The target is an HPr family phosphocarrier protein from Clostridia. The site is a largely helical face with hydrophobic patches, bordered by polar residues on neighbouring strands and loops. The binder is an antibody Fv, with its heavy chain (HC) and light chain (LC) each numbered sequentially. Residues without a chain label belong to the target.

Target sequence: MVKREVIFRCPEDMQMKAVAMLIQKASSFRSNIWLQSGERRANGKSLLGVMSLGIQDQAELEVTAEGPDEDDALETVVAYLESSELS

Starting design: VH: QVQLVQSGAEVKKPGASVKVSCRASGYIDDDDVISWVRQAPGQGLEWMGWINPGNGYIDYSQKLQGRVTMTTDTSTNTVYMELRTLQSDDTAVYYCARGGDVLEKGLFYLKDFVWGQGTTVTVSS VL: DVVMTQSPLSLPVTLGQPASISCRSSQSLSEGFFVLPPNWFQQGPGQSPRRLIYKVSSRDSGVPDRFSGSGSGTDFTLKISRVEAEDVGVYYCMQLARRQITFGGGTKVEIK

Here is the predicted structure of the unmutated complex.
Amino acid sequence: MVKREVIFRCPEDMQMKAVAMLIQKASSFRSNIWLQSGERRANGKSLLGVMSLGIQDQAELEVTAEGPDEDDALETVVAYLESSELS
Amino acid sequence: QVQLVQSGAEVKKPGASVKVSCRASGYIDDDDVISWVRQAPGQGLEWMGWINPGNGYIDYSQKLQGRVTMTTDTSTNTVYMELRTLQSDDTAVYYCARGGDVLEKGLFYLKDFVWGQGTTVTVSS
Amino acid sequence: DVVMTQSPLSLPVTLGQPASISCRSSQSLSEGFFVLPPNWFQQGPGQSPRRLIYKVSSRDSGVPDRFSGSGSGTDFTLKISRVEAEDVGVYYCMQLARRQITFGGGTKVEIK
Repeated sequence: MVKREVIFRCPEDMQMKAVAMLIQKASSFRSNIWLQSGERRANGKSLLGVMSLGIQDQAELEVTAEGPDEDDALETVVAYLESSELS
Repeated sequence: QVQLVQSGAEVKKPGASVKVSCRASGYIDDDDVISWVRQAPGQGLEWMGWINPGNGYIDYSQKLQGRVTMTTDTSTNTVYMELRTLQSDDTAVYYCARGGDVLEKGLFYLKDFVWGQGTTVTVSS
Repeated sequence: DVVMTQSPLSLPVTLGQPASISCRSSQSLSEGFFVLPPNWFQQGPGQSPRRLIYKVSSRDSGVPDRFSGSGSGTDFTLKISRVEAEDVGVYYCMQLARRQITFGGGTKVEIK
């Protein structure tokens, strides 16, 4: 199990698209992936789950990955969340 | 298969509040949401909001923001919807509905969308 | 704000004949990942709604093959190839977009 804290940076009107893309990337991995924002936690492979975090620009998130490809999963999700290509 | 069982019919006076329960039989995924939808007599379906029982996140419809509160009791797999300051035009059948999503071949969709039996709320003097 | 517009509002049909219901969304599916494909629901008299179609054209469990869905972008259609007496009721399209669920206004199917 591996974890990392990130800051989500995305323009307000692109956040829904960014969330959808995040989930598609997370879903390509066999590991379980969780996102936590404050006290709320959600399955990173679920659209309804991630929408229920209420993520906004500059949100502080903790990404957790656990499974056979956990290192690659964490690295990919974190790189996406920190990417200046969100938009 | 998950079933949703709602509390019984209620008759209220204007200005009162109503609290409707929706209990799920069986396992609810931590990522599933419960929506509340109402239907006034002879009218269409109106979405009121949704709650994620797993983490407590809620979105309310703009129309009902400020009058509606959704809560959960995870020990009994029950979600509650409370509507305050009732008026006669709040007379409706109130439904809960459960949905979860899935991603397949790059497409998101609702794997389920299961409705409760409905709760009739009548607001009259 | 997402608006789902159904037509017709009322659809009297002769038993055994086809029926077609249209749903138009103000939000195109092709404009992003965050717009889920429409669902179609059937509500019989005095009953809760039940899902007929998801993913535009996929039939839900137990739904007869006389029901079919189609469409893309903003325009979606539910068809009943041969209407039976049990098909009487109100039909709704539904879309999830921008964290909101929106229903169409409904189409009442009746046997004439």

Every structure and every effect on binding here is a computed prediction, and none is measured. Each trial alters the template, meaning the best design so far, and is compared with it.

## Trial 1: HC 52, HC 108 and LC 36

With HC N52Q, HC F108P and LC L36I introduced, predicted affinity falls sharply. In the template, HC Asn52 hydrogen-bonds to Ser52, HC Phe108 lies against Ala20, Ile23 and Leu47, and LC Leu36 also meets Leu47. The variant cannot be placed reliably, so its contacts are unknown. Proline removes an aromatic ring and constrains the loop, a plausible cost, though any of the substitutions could contribute.

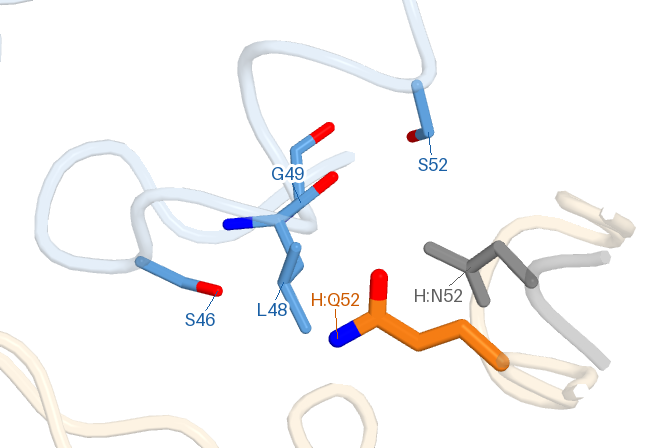
HC N52Q near Ser46, Leu48, Gly49 and Ser52, with the old side chain gray, the new one orange and target residues blue. Each close-up shows one of several predicted models, with close polar atoms joined by dashes; a bond that most other predictions lack is treated as absent in the text.

## Trial 2: HC 57, 100 and 106

Against the template, the combination of HC Y57F, G100R and G106N is predicted to bind worse. HC Tyr57 rests on Arg40 and residues 52 to 54 of the target, HC Gly100 grazes Leu48, and the backbone of HC Gly106 hydrogen-bonds to Gln24. No dependable binding geometry emerges for the variant. Replacing both glycines may crowd or reshape CDR-H3, but the lost tyrosine hydroxyl cannot be excluded as a cause.

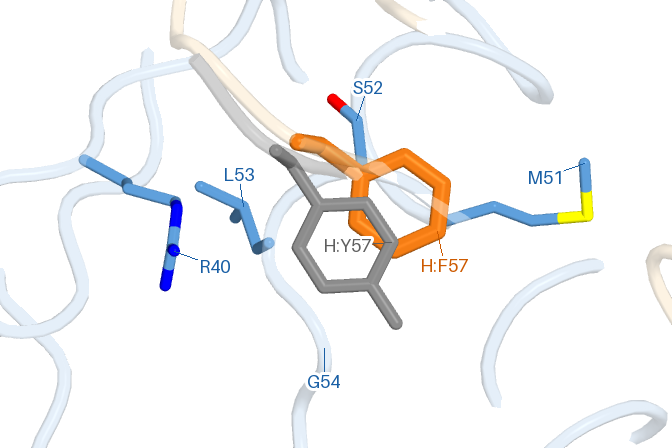
HC Y57F, laid onto the earlier pose, near Arg40, Ser52, Leu53 and Gly54.

## Trial 3: HC 33

The expectation is that HC V33A weakens binding. HC Val33, in CDR-H1, sits against Leu48, and with alanine the model no longer settles on a pose. Because this substitution stands alone, the loss belongs to it. Alanine probably falls short of the leucine that valine's branched side chain reaches.

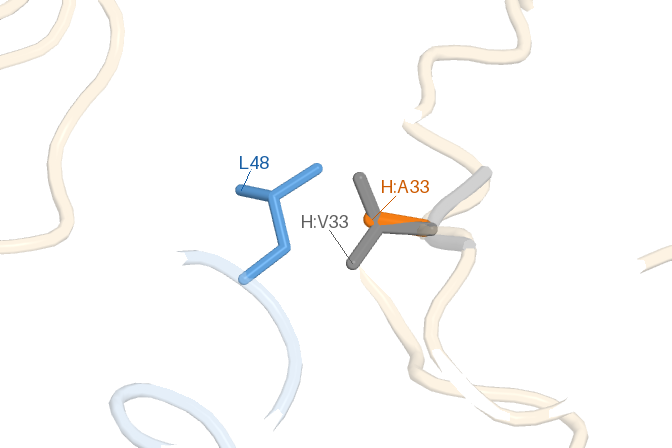
HC V33A beside Leu48.

## Trial 4: HC 106, LC 96 and LC 98

If you make HC G106F with LC L96F and R98V, predicted binding goes down. In the template, HC Gly106 bonds to Gln24 through its backbone, LC Leu96 only brushes Leu48, and LC Arg98 has no lasting contact. The variant's placement is uncertain. HC Gly106 has now been replaced in two unfavourable combinations, which suggests, without proving, that the loop needs its flexibility or small size.

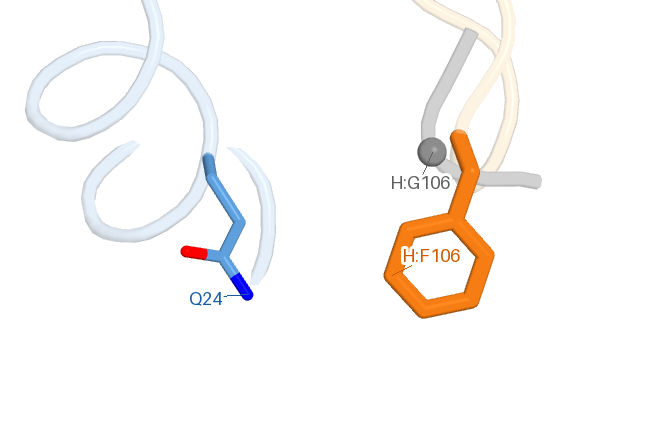
HC G106F beside Gln24.

## Trial 5: HC 101

The predicted change in binding for HC D101Y is a large decrease. HC Asp101, in CDR-H3, hydrogen-bonds to Ser46 and to the backbone of Leu47 and Leu48. Those leucines begin a helix, where exposed backbone NH groups make good partners for a carboxylate. Tyrosine is bulky and uncharged, and it likely cannot cap the helix in this way. The variant has no trustworthy pose.

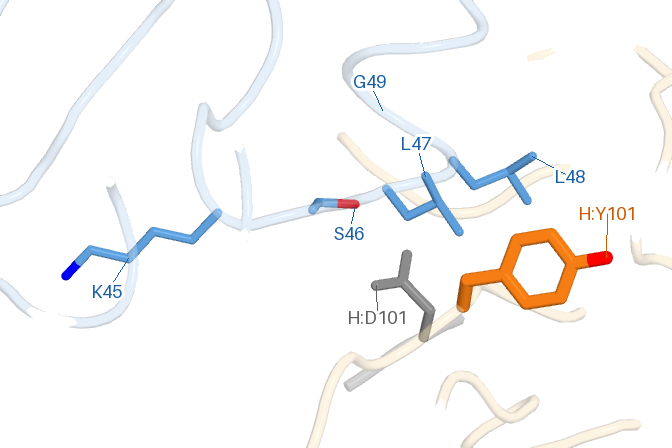
HC D101Y near Ser46, Leu47 and Leu48.

## Trial 6: HC 58, HC 103 and LC 33

With HC I58A, HC L103Y and LC F33Y introduced, predicted affinity rises. HC Leu103 lies on Ile23 and Gln24, whereas tyrosine covers Gln24 and Ser27, a more polar stretch that may suit a ring bearing a hydroxyl. LC 33 gives up its contacts with Met21 and Gln24, and HC 58 makes no stable contact either way. Elsewhere, LC Arg99 gains a hydrogen bond to the Met51 backbone. The credit cannot be divided, and all three substitutions enter the template.

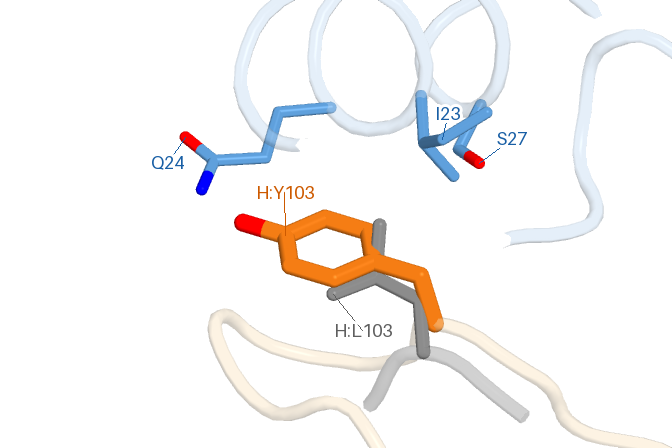
HC L103Y near Ile23, Gln24 and Ser27.

## Trial 7: LC 32

Set against the template, LC G32D is predicted to be roughly equivalent. Neither glycine nor aspartate at this CDR-L1 position keeps contact with the target, so the added charge apparently has little to act on. The template keeps glycine.

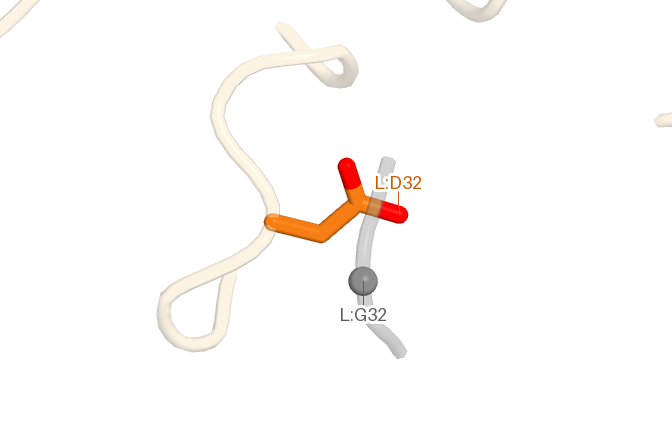
LC G32D, with the old binder laid onto the new pose and no target residue close enough to draw.

## Trial 8: LC 29

LC L29P is expected to strengthen binding. Neither side chain holds a contact with the target, yet HC Tyr103 now reaches Ile23 and LC Leu96 meets Met16. Proline restricts the backbone, so it may settle CDR-L1 in a shape that seats neighbouring loops better. The mechanism is an inference, but the gain belongs to this substitution, which is carried forward.

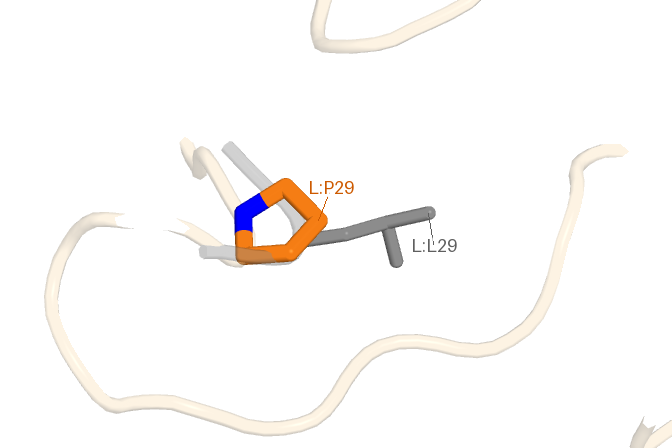
LC L29P, with the old binder laid onto the new pose and no target residue within drawing range.

## Trial 9: HC 30, 31 and 103

If you make HC D30N, D31P and Y103D, predicted binding drops steeply. In the template, HC Asp30 has no regular partner, HC Asp31 hydrogen-bonds to Asn43 and touches Ser46, and HC Tyr103 spans Ile23, Gln24 and Ser27. The variant cannot be positioned with confidence. Proline removes a hydrogen-bonding side chain, while aspartate swaps a broad ring for a small charged group, and either could be costly.

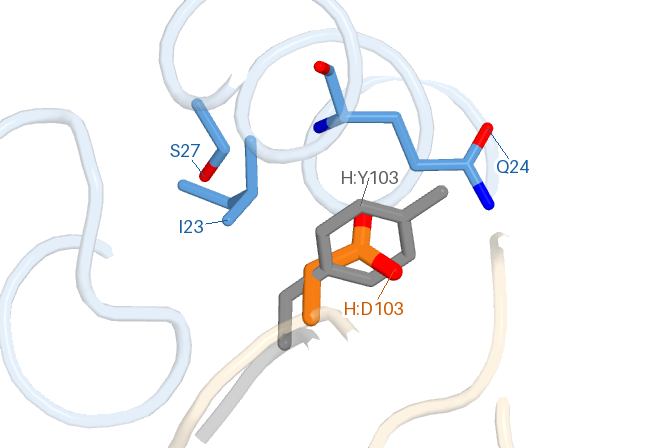
HC Y103D near Ile23, Gln24 and Ser27.

## Trial 10: HC 108, LC 34 and LC 99

For HC F108Y with LC F34Y and R99W, the computed change in binding is a decrease. HC Tyr108 adds a hydrogen bond to the Ala20 backbone but loses phenylalanine's contact with Gln24. LC Tyr34 keeps Met16 and lets go of Lys17 and Ala20. LC Trp99 spreads over Met16, Met51 and Ser52, but lacks arginine's bond to the Met51 backbone. HC Trp50 and HC Asn55 also lose interactions with Ser52. The larger side chains seem to disturb the existing fit more than they add to it.

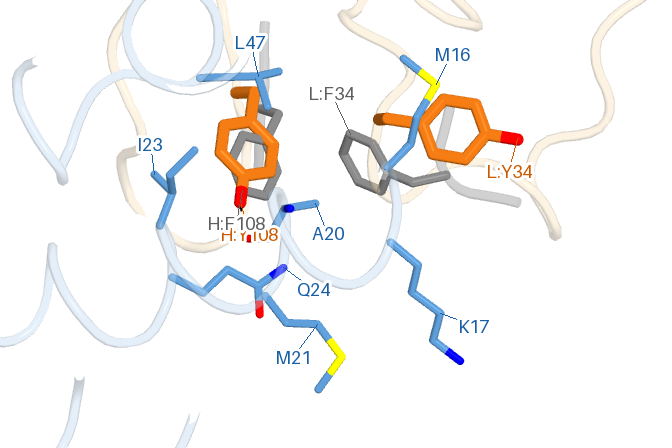
HC F108Y and LC F34Y near Met16, Lys17, Ala20, Ile23, Gln24 and Leu47.

## Trial 11: HC 55, HC 101 and LC 34

With HC N55Y, HC D101E and LC F34S introduced, predicted affinity falls a long way. The binder shifts on the target. HC 55 leaves Arg40 and its hydrogen bonds with Ser52 to lie against Trp34, and HC Asn52 loses its bond to Ser52 too. HC Glu101 preserves aspartate's hydrogen bonds, though it no longer presses against Leu47. LC Ser34 lacks phenylalanine's contacts with Met16, Lys17 and Ala20. Disruption around Ser52 is a plausible cause, but it is not isolated.

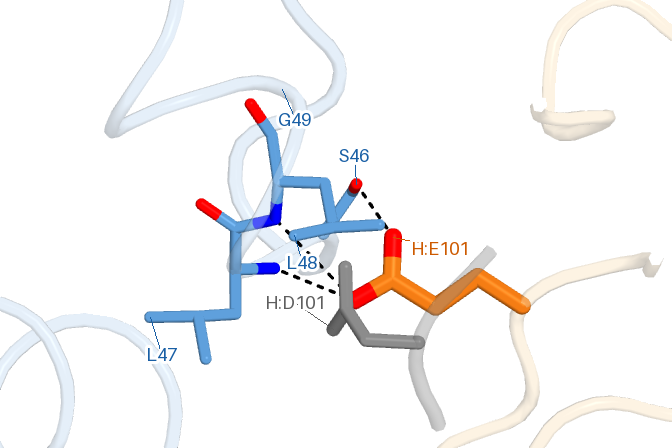
HC D101E near Ser46, Leu47 and Leu48.

## Trial 12: HC 54, HC 112 and LC 34

Compared with the template, HC G54L and D112S with LC F34G are predicted to bind better. Neither HC position engages the target before or after, and LC Gly34 only skims Met16, Ala20 and Leu47. In the new design, LC Tyr33 lies on Met16, Lys17 and Ala20, the patch LC Phe34 used to cover. HC Asp30 gains hydrogen bonds to Trp34 and Asn43, while HC Asp31 loses its bond to Asn43. The benefit may come from loop rearrangement, and all three substitutions are kept.

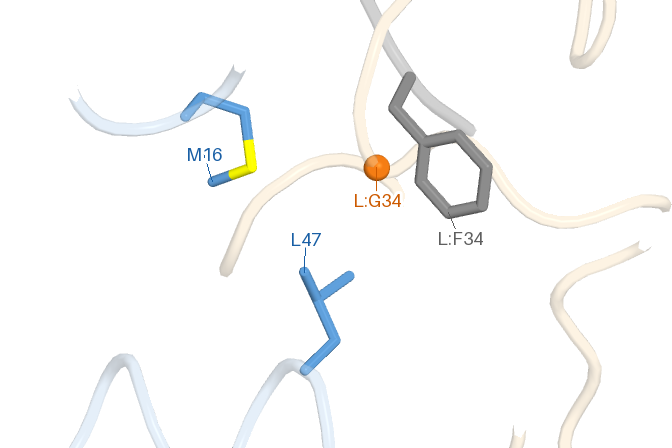
LC F34G near Met16 and Leu47, with the old binder laid onto the new pose.

## Trial 13: HC 55, HC 57 and LC 33

HC N55K and Y57R with LC Y33F are expected to weaken binding greatly. HC Lys55 stretches along Arg40, Arg41 and Ala42, keeping asparagine's bond to the Arg41 backbone but losing the one to Ser52. HC Arg57 brings a positive charge close to Arg40, where tyrosine lay against it. LC Phe33 loses Met16, and HC Asp30 loses its hydrogen bonds. Repulsion from Arg40 is a likely contributor.

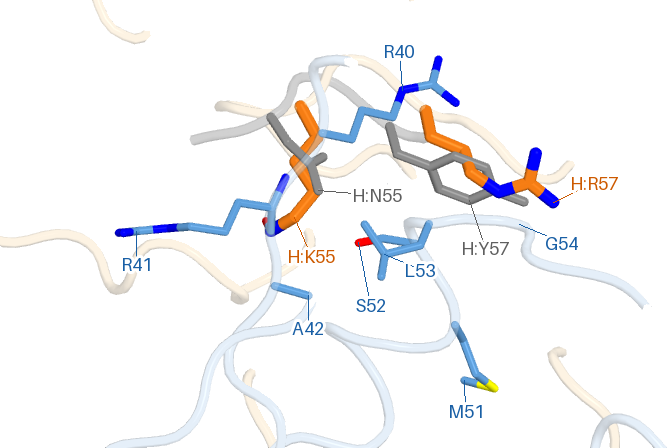
HC N55K and Y57R near Arg40, Arg41, Ala42 and Ser52.

## Trial 14: HC 52, 101 and 103

If you make HC N52T, D101R and Y103F, predicted binding goes down sharply. The template uses these positions to bond to Ser52, cap the helix at Leu47 and Leu48, and cover Gln24 and Ser27, respectively. The model finds no reliable arrangement for the variant. Arginine cannot accept hydrogen bonds from backbone NH groups, so HC D101R is the leading suspect, in line with trial 5.

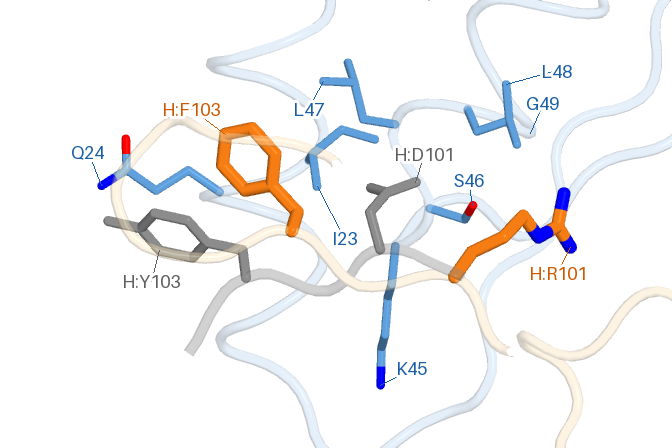
HC D101R and Y103F near Gln24, Ser46, Leu47 and Leu48.

## Trial 15: HC 52, 57 and 103

The predicted change for HC N52F, Y57S and Y103F is a large loss of binding. HC Phe52 touches Leu48, Gly49 and Ser52 but cannot make asparagine's hydrogen bond. HC Ser57 stays on Ser52 and no longer reaches Arg40. Nearby, HC Val33 loses Leu48 and HC Trp50 loses Ser52. HC Phe103 keeps tyrosine's contacts with Gln24 and Ser27, which points toward the CDR-H2 substitutions as the likelier cause.

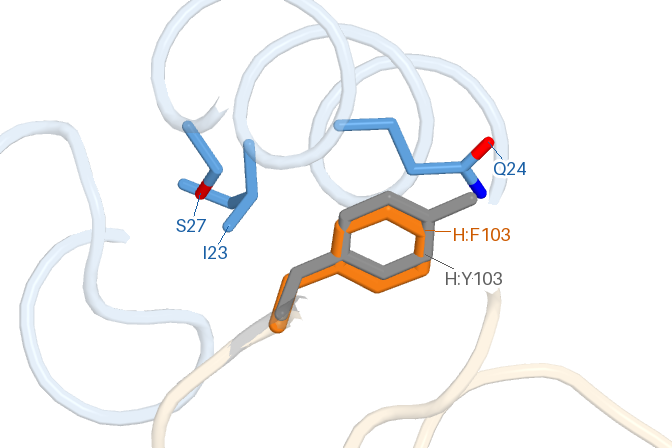
HC Y103F near Ile23, Gln24 and Ser27.

## The resulting design

The best design is the template from trial 12, carrying HC G54L, I58A, L103Y and D112S with LC L29P, Y33 in place of Phe33, and F34G. It is predicted to bind far better than the start, and its interface is modelled with confidence.

Final design: VH: QVQLVQSGAEVKKPGASVKVSCRASGYIDDDDVISWVRQAPGQGLEWMGWINPLNGYADYSQKLQGRVTMTTDTSTNTVYMELRTLQSDDTAVYYCARGGDVYEKGLFYLKSFVWGQGTTVTVSS VL: DVVMTQSPLSLPVTLGQPASISCRSSQSPSEGYGVLPPNWFQQGPGQSPRRLIYKVSSRDSGVPDRFSGSGSGTDFTLKISRVEAEDVGVYYCMQLARRQITFGGGTKVEIK

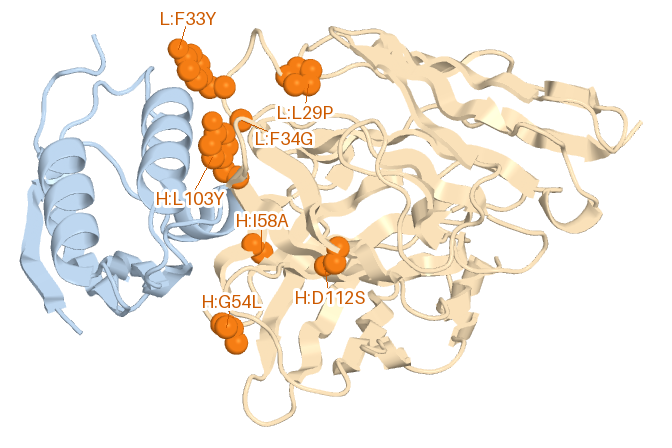
The final complex, with the target pale blue, the binder pale orange and side chains that differ from the start as orange spheres.

## What this target wants

The predictions favor aspartate at HC 101, bonding to Ser46 and the backbone of Leu47 and Leu48, and valine over alanine at HC 33 against Leu48. Single substitutions support both preferences, as they do proline at LC 29, which appears to act indirectly.

The remaining evidence comes from combined substitutions and modelled contacts, so it is less certain. It favors small amides at HC 52 and HC 55 to bond with Ser52, HC Trp50 beside them, and an uncharged aromatic at HC 57 against Arg40. Along the helix from Met16 to Ser27 it favors rings: HC Tyr103, HC Phe108 and LC Tyr33, with LC 34 free to be glycine. HC Asp30 supplies hydrogen bonds to Trp34 and Asn43, and LC Arg99 lies against Met51.

The predictions argue against bulky or positive residues at HC 101, added positive charge near Arg40, large rings in place of the CDR-H2 asparagines, and, more tentatively, replacing HC Gly106.